A tyrosine in a loop, with a broad aromatic face and a polar hydroxyl, is the most distinctive residue of the site considered here, on a lytic polysaccharide monooxygenase from Hypoxylaceae. The binder was a helical miniprotein of 83 residues. Every structure and outcome below came from computer prediction, and none was measured in the laboratory.

Target sequence: MQVTAFLTTIALAGSALATVPSAYINVEASHGGAGNGLTNNTISVPIDTTYTNPTYLNAVSTLYLIGASEGVPVDSITCTPYQSTDGTGTHGLPFNSKTPSYLSTNTVQVGSIVCHTA

Starting binder sequence: DQTLENYMIFGLGDDPEDFGRLSERRQLEIARAIFDSLAGGRASERDARRIVRRFVRDVRRARSADEILRAFRRFFRDIRRAQ

Modelled complex:
Amino acid sequence: MQVTAFLTTIALAGSALATVPSAYINVEASHGGAGNGLTNNTISVPIDTTYTNPTYLNAVSTLYLIGASEGVPVDSITCTPYQSTDGTGTHGLPFNSKTPSYLSTNTVQVGSIVCHTA
Amino acid sequence: DQTLENYMIFGLGDDPEDFGRLSERRQLEIARAIFDSLAGGRASERDARRIVRRFVRDVRRARSADEILRAFRRFFRDIRRAQ
Repeated sequence: MQVTAFLTTIALAGSALATVPSAYINVEASHGGAGNGLTNNTISVPIDTTYTNPTYLNAVSTLYLIGASEGVPVDSITCTPYQSTDGTGTHGLPFNSKTPSYLSTNTVQVGSIVCHTA
Repeated sequence: DQTLENYMIFGLGDDPEDFGRLSERRQLEIARAIFDSLAGGRASERDARRIVRRFVRDVRRARSADEILRAFRRFFRDIRRAQ
């Protein structure tokens, strides 16, 4: 009992850290229209949070939902990019696994992203 | 507290003529993505194709940034009505 509980506790702690419910989003930045200066970065956005990332969200052309953490059905996720850092007000197009969010032919700054499951 | 105006301001981000200079294929892809995002599956496939094709045709025939902006305003209105 004690040994089993100890091993279970260690496994659960590791699993909890590895299983934070998250959306995996590809952040595409394109400068100059013709695909010049194209960059792509993947971020992990915890579900039901107001996510900020000044490094990867300061210049965004398109957002793609490309996956989800274990136990989260990717088809249940919808994300919304906001201009503000507080997940309110002016926002871009909501996106999901089938429909990306086109924001700009060049780039715009995204203040925050909020993702929810259905 | 979101409106179609908010989508247009943030989602375009740029000079509307930059969108007008994209290829027809790219305009169709983007317009379909915008439609699907806003309609959320509440509109028929037939309405989606019709509204997207009309929008891209209007953009490609536009002779000014103002005409492109009018095409976008009509597009968003059509999406709302198709829901």

Each round mutated the best binder so far, called the parent. The first parent was the starting design, which the model could not place on the target with confidence.

Round 1 combined D14E, in the loop after helix 1, with I30V in helix 3, and the variant was less likely to bind, by the model. One side chain grew by a carbon and the other lost one. Neither design had a reliable pose, so contacts could not explain the decline.

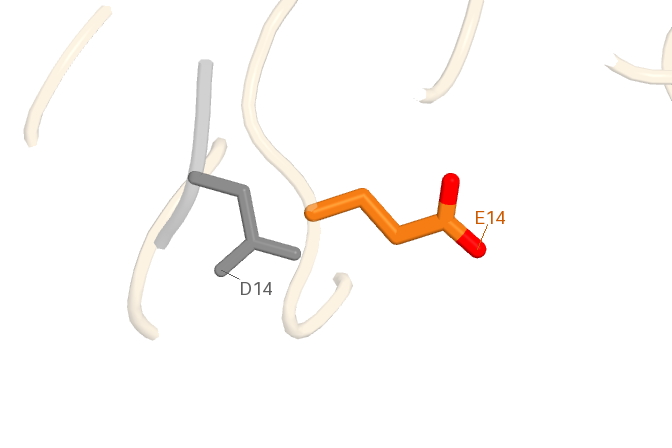
D14E with the two binders superposed and no target residue in range; close-ups show the old side chain in gray, the new one in orange and target residues in blue. In every panel, a dashed line is a polar contact in that particular model; the text follows the consensus of the predictions, so the two can differ.

Round 2 tried N6S in helix 1 and D36Y in helix 3, a pair predicted to be harmless but of no real benefit. Even with an acid exchanged for an aromatic ring, the binder's position stayed uncertain, and the starting design remained the parent.

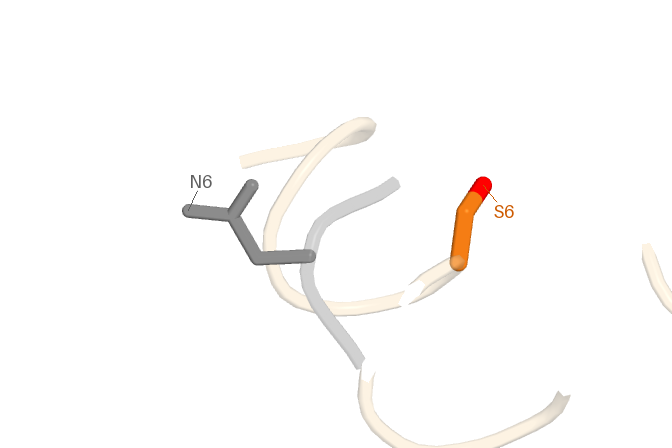
N6S with the two binders superposed and no target residue near enough to draw.

Round 3 introduced N6D and F10W in helix 1 and E29R in helix 3, and the calculation strongly favored them. A confident pose appeared, with W10 lying against the target's Y82, Q83, T90, H91, L103, V108 and V110. D6 rested on the target's T90, while R29 found no lasting partner. Tryptophan's double ring plausibly covered this partly hydrophobic patch better than phenylalanine could, although the three mutations were not separated. This variant became the parent.

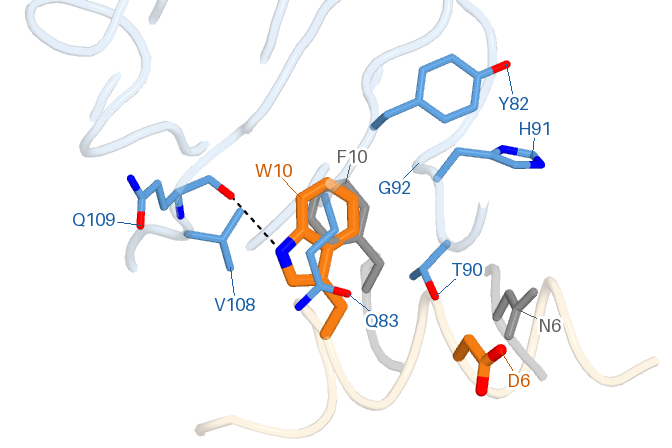
F10W and N6D, with the target's Y82, Q83, T90, H91 and V108.

In round 4, the loop mutation D15N was predicted to be very harmful. The aspartate had made no stable contact, and the asparagine only grazed the target's N106. Removing the charge may have altered the loop, but the contacts did not account for so large a loss.

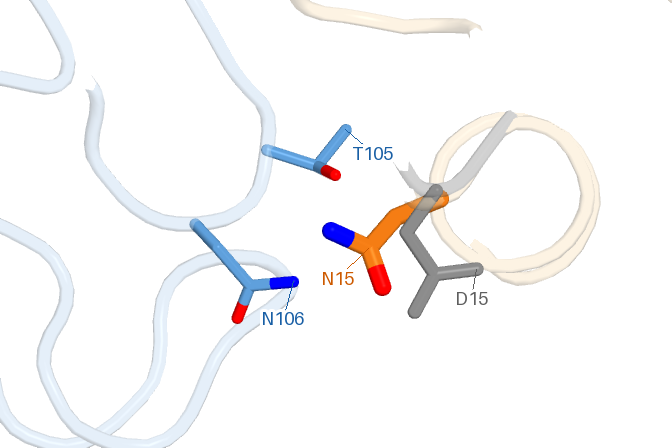
D15N, beside the target's T105 and N106.

Round 5 brought T3N and L12D in helix 1 together with D18L in helix 2, giving a variant far less likely to bind, by the model. In the parent, T3 had leaned on the target's H91, L12 had brushed its Y102, and D18 had rested on its T105. The variant had no reliable pose. A charge in place of leucine beside the aromatic ring was one possible cause among the three changes.

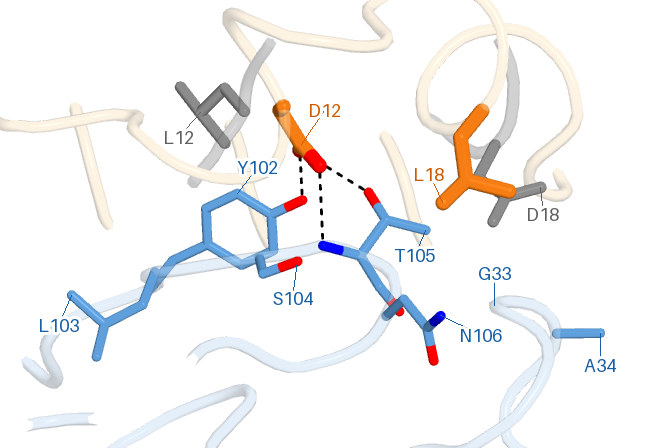
L12D and D18L, near the target's A34 and Y102 through N106.

Round 6 changed three consecutive residues of helix 1 with W10L, G11N and L12M, and the result was predicted to bind much more weakly. L10 kept none of the tryptophan's contacts. N11 met the target's V108 and M12 its Y102, and the start of the helix gained some packing, but the binder's Y7 lost both its contact with the target's L93 and its hydrogen bond to the Y102 backbone. Leucine was probably too small to replace the indole ring, though it was not tested alone.

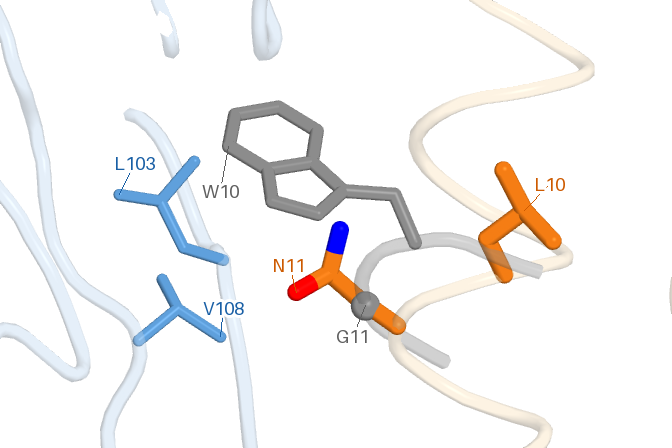
W10L and G11N with the binders superposed, near the target's L103 and V108.

Round 7 paired D15N with R80E in helix 5, and the calculation disfavored the pair. N15 again just reached the target's N106, and position 80 had no stable contact with either charge. The setback was smaller than with D15N alone, for no reason visible at the interface.

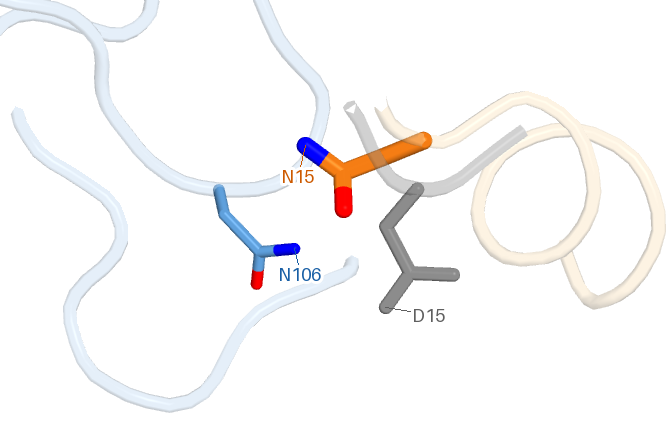
D15N, next to the target's N106.

In round 8, Q2E near the start of helix 1 was predicted to weaken binding greatly. Neither side chain held on to the target. Elsewhere, the binder's Y7 gained packing on the target's Y102 and its R26 formed a salt bridge with the target's E28, while W10 slipped off the target's L103. The added contacts evidently did not make a better interface.

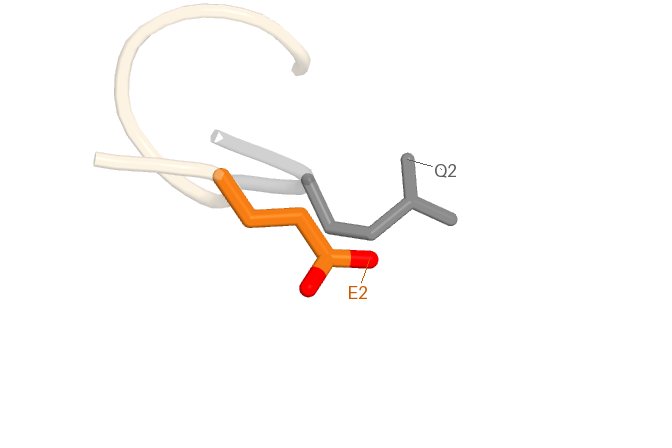
Q2E, with no target residue near enough to draw.

Round 9 made Y7D in helix 1, F19N in helix 2 and R26L in helix 3, which together were predicted to be severely harmful. Y7 had packed against the target's G92, L93 and L103 and hydrogen-bonded to its Y102 backbone, and F19 had packed on Y102. R26 had lacked a stable partner. The pose became uncertain, probably because small polar groups could not replace two aromatic rings on this nonpolar surface.

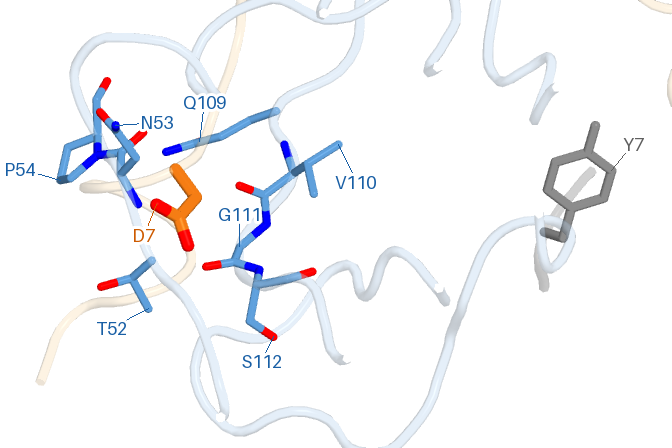
Y7D with the variant superposed on the parent's pose, and the target's T52 through P54 and Q109 through S112.

Round 10 tested I9N in helix 1, and the variant was predicted to bind much more tightly. Position 9 had no stable target contact before or after. However, the binder's L12 gained a backbone-to-backbone hydrogen bond with the target's L103, and its D18 now packed on the target's G33 and bonded to the A34 backbone. Y7 gave up its bond to the target's Y102. The benefit therefore seemed indirect, perhaps a change in how the helix sat. I9N was carried into the new parent.

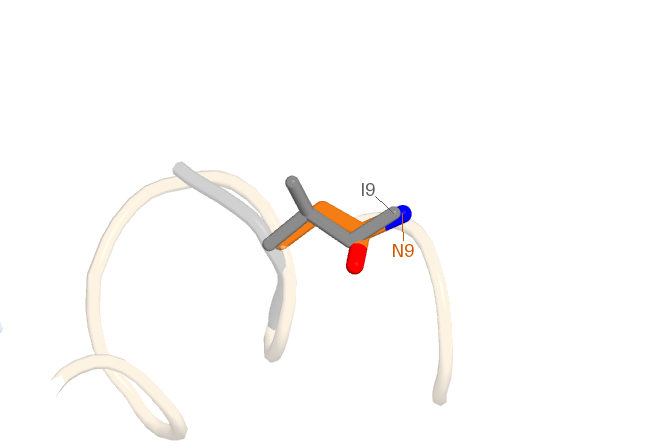
I9N, with no target residue within range.

Round 11 combined Q2H, D18F and I30V, and the calculation strongly disfavored them. In this parent, Q2 had hydrogen-bonded to the backbone of the target's H91, D18 to its A34 backbone and T105, and I30 had packed on its Y102. No reliable pose survived. Phenylalanine could not make the aspartate's hydrogen bonds, which may have contributed.

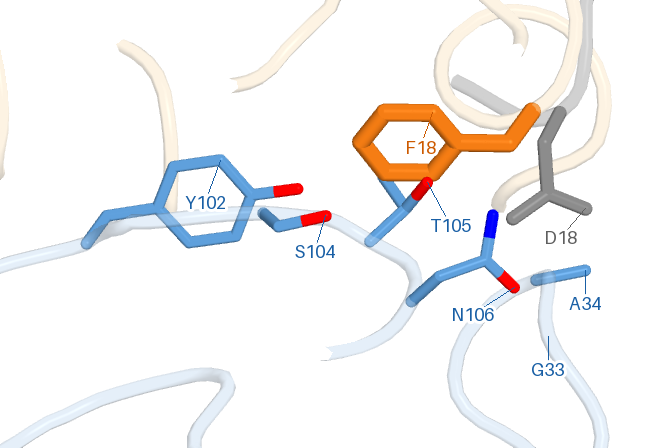
D18F superposed on the parent's pose, near the target's G33, A34, T105 and N106.

With G11D and L12F in round 12, the binder became much less likely to bind, by the model. D11 packed on the target's L103 and F12 on its Y102, but the backbone bond from position 12 to L103 disappeared. The binder's D18 left the target's G33 and A34 and bonded to its N106. Added bulk may have kept the two backbones apart.

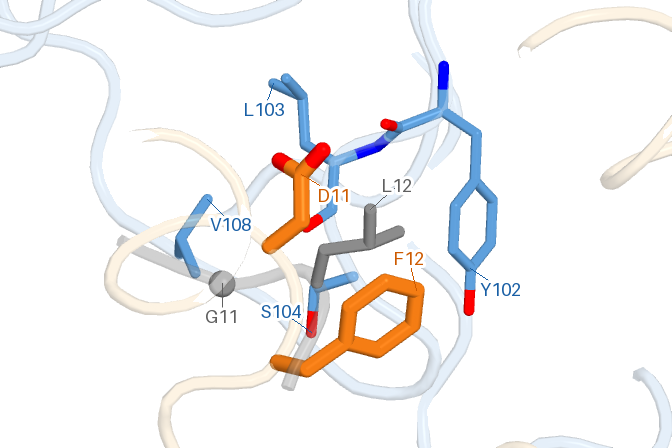
G11D and L12F, with the target's Y102, L103, S104 and V108.

Round 13 introduced Y7M and D14A, predicted to be highly harmful. Tyrosine had spanned the target's H91, G92 and L93, whereas methionine reached only L93. A14 lost the aspartate's light touch on the target's S104 and V108, and the binder's Q2 let go of the target's H91 as D6 bonded there. A flexible chain seemed a poor substitute for a flat ring, although D14A may have shared the blame.

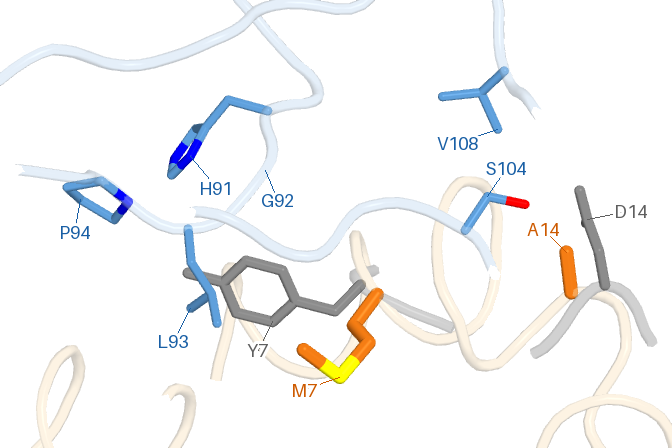
Y7M and D14A, with the target's H91 through P94, S104 and V108.

Round 14 tried Q2Y, L12S and I30V, and predicted binding was far weaker. Y2 spread over the target's H91, G92 and L93 but lacked glutamine's hydrogen bond, and V30 still met the target's Y102. S12 lost both the packing on Y102 and the backbone bond to L103. New contacts from the binder's D14 to the target's S104 and T105 apparently did not compensate.

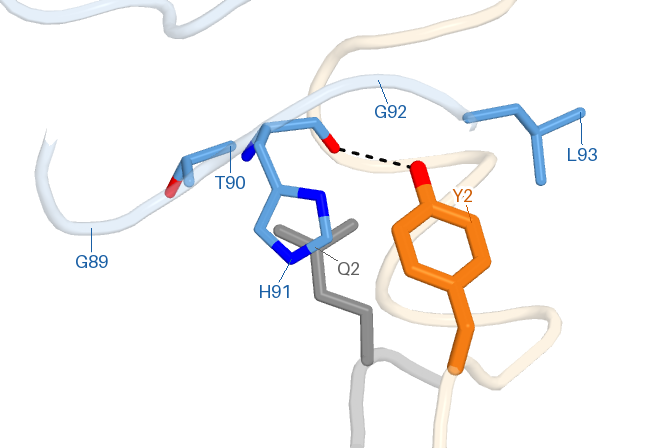
Q2Y, beside the target's G89 through L93.

In round 15, I34A and D36S in helix 3 were heavily disfavored by the calculation. Isoleucine had packed on the target's L93, which alanine scarcely reached. S36 sat closer against the target's T99, but the binder's D18 lost its hold on the target's G33 and A34. Reduced hydrophobic cover over L93 was a reasonable, though unproven, explanation.

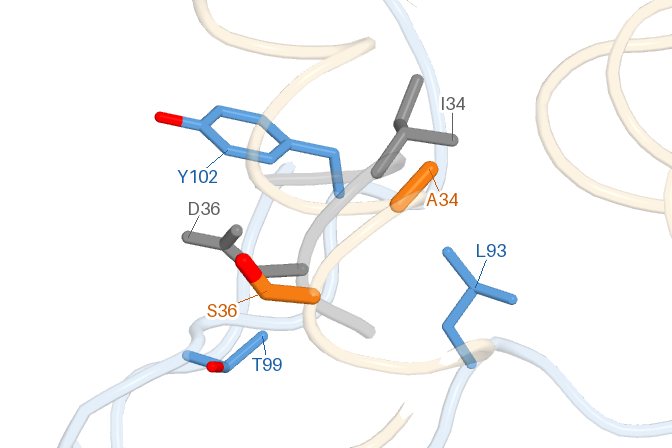
I34A and D36S, with the target's L93, T99 and Y102.

Round 16 restored three starting residues through D6N, N9I and W10F, which left the design far less likely to bind, by the model. The confident pose vanished, along with the tryptophan's broad footprint and the light contact of D6 with the target's T90. Only E29R now distinguished the sequence from the start, so that mutation alone was not enough to place the binder.

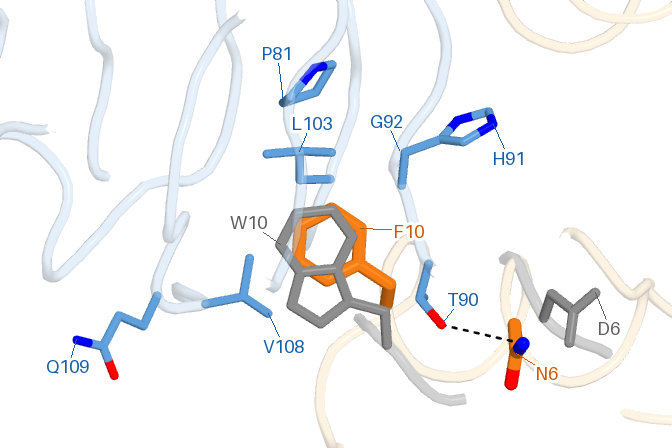
W10F and D6N, with the target's P81, T90, H91, L103 and V108.

Round 17 joined L12K with D14S, and the prediction was again of serious harm. L12 had lain against the target's Y102, and D14 had skimmed its S104 and V108. The model could not place the variant reliably. Lysine's charge may have suited this spot poorly, but its effect was not isolated.

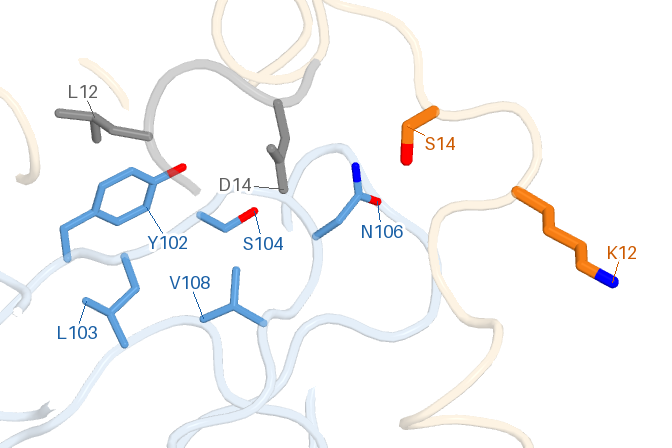
D14S and L12K superposed on the parent's pose, near the target's Y102, L103, S104, N106 and V108.

Round 18 combined Q2E and D15N, and the variant was predicted to bind more tightly. E2 gave up glutamine's contact with the target's H91, and N15 only grazed its N106. Elsewhere, the binder's Y7 regained its bond to the target's Y102 backbone, G11 bonded through its own backbone to the target's S104, and D6 settled on the target's T90, while W10 and L12 lost some packing. Each mutation had been predicted to be very harmful alone, before I9N, so their effect apparently depended on that background or on each other. Both entered the parent.

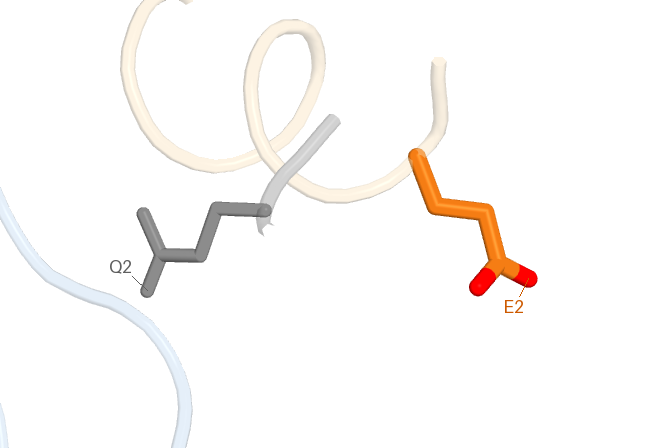
Q2E with the two binders superposed and no target residue in range.

Round 19 made L12I and F19Q, and the calculation strongly disfavored them. L12 had by then only brushed the target's Y102 and L103, while F19 had packed on Y102. The pose became unreliable, perhaps because a polar amide could not replace ring-on-ring packing, though the differently branched isoleucine may also have mattered.

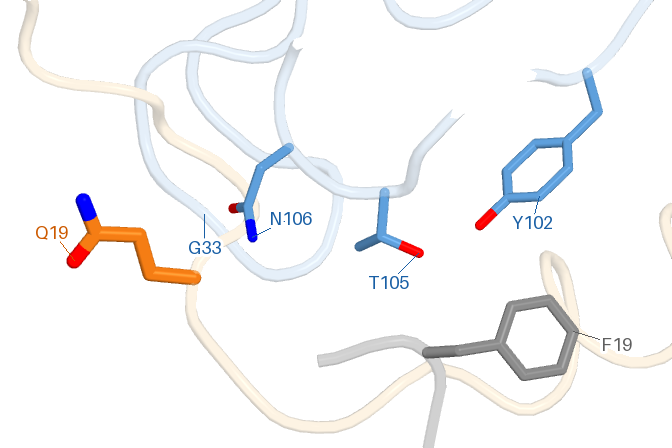
F19Q superposed on the parent's pose, with the target's G33, Y102, T105 and N106.

The best design was therefore that of round 18, carrying Q2E, N6D, I9N, F10W, D15N and E29R. It had a confident modelled interface and was far more likely to bind, by the model, than the start.

Final binder sequence: DETLEDYMNWGLGDNPEDFGRLSERRQLRIARAIFDSLAGGRASERDARRIVRRFVRDVRRARSADEILRAFRRFFRDIRRAQ

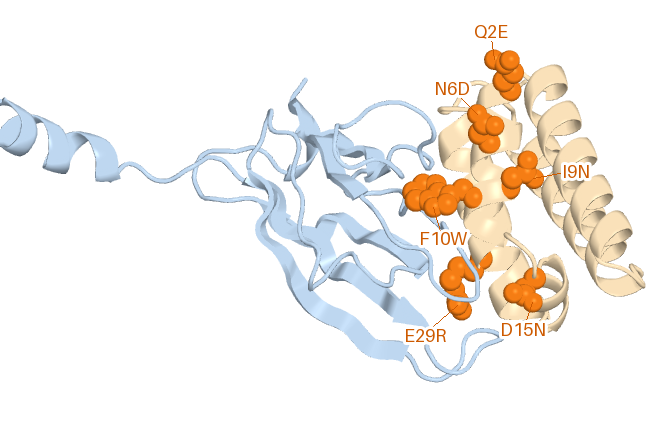
The whole final complex, with the target in pale blue, the binder in pale orange and the side chains that differ from the start as orange spheres.

For this target, the predictions favored large rings on helix 1: tryptophan at binder position 10 against the target patch around Y82, H91, L103 and V108, and tyrosine at 7, covering the target's L93 and bonding to its Y102 backbone. They also favored hydrophobic cover from the binder's F19 and I30 on Y102, and from its I34 and L38 on L93. Polar contacts completed the interface, from the binder's G11 backbone to the target's S104, D18 to N106, R26 to the G35 backbone and S37 to the P94 backbone. Asparagine was preferred to isoleucine at binder position 9, despite making no stable contact.

The predictions argued against shrinking the binder's side chains at 7, 10 and 34, putting polar groups at 19 or nonpolar ones at 18, and replacing G11 or L12. Those changes were all made in combinations, so each warning was an inference. E2 and N15 were favored only as a pair, in a binder that already carried N9.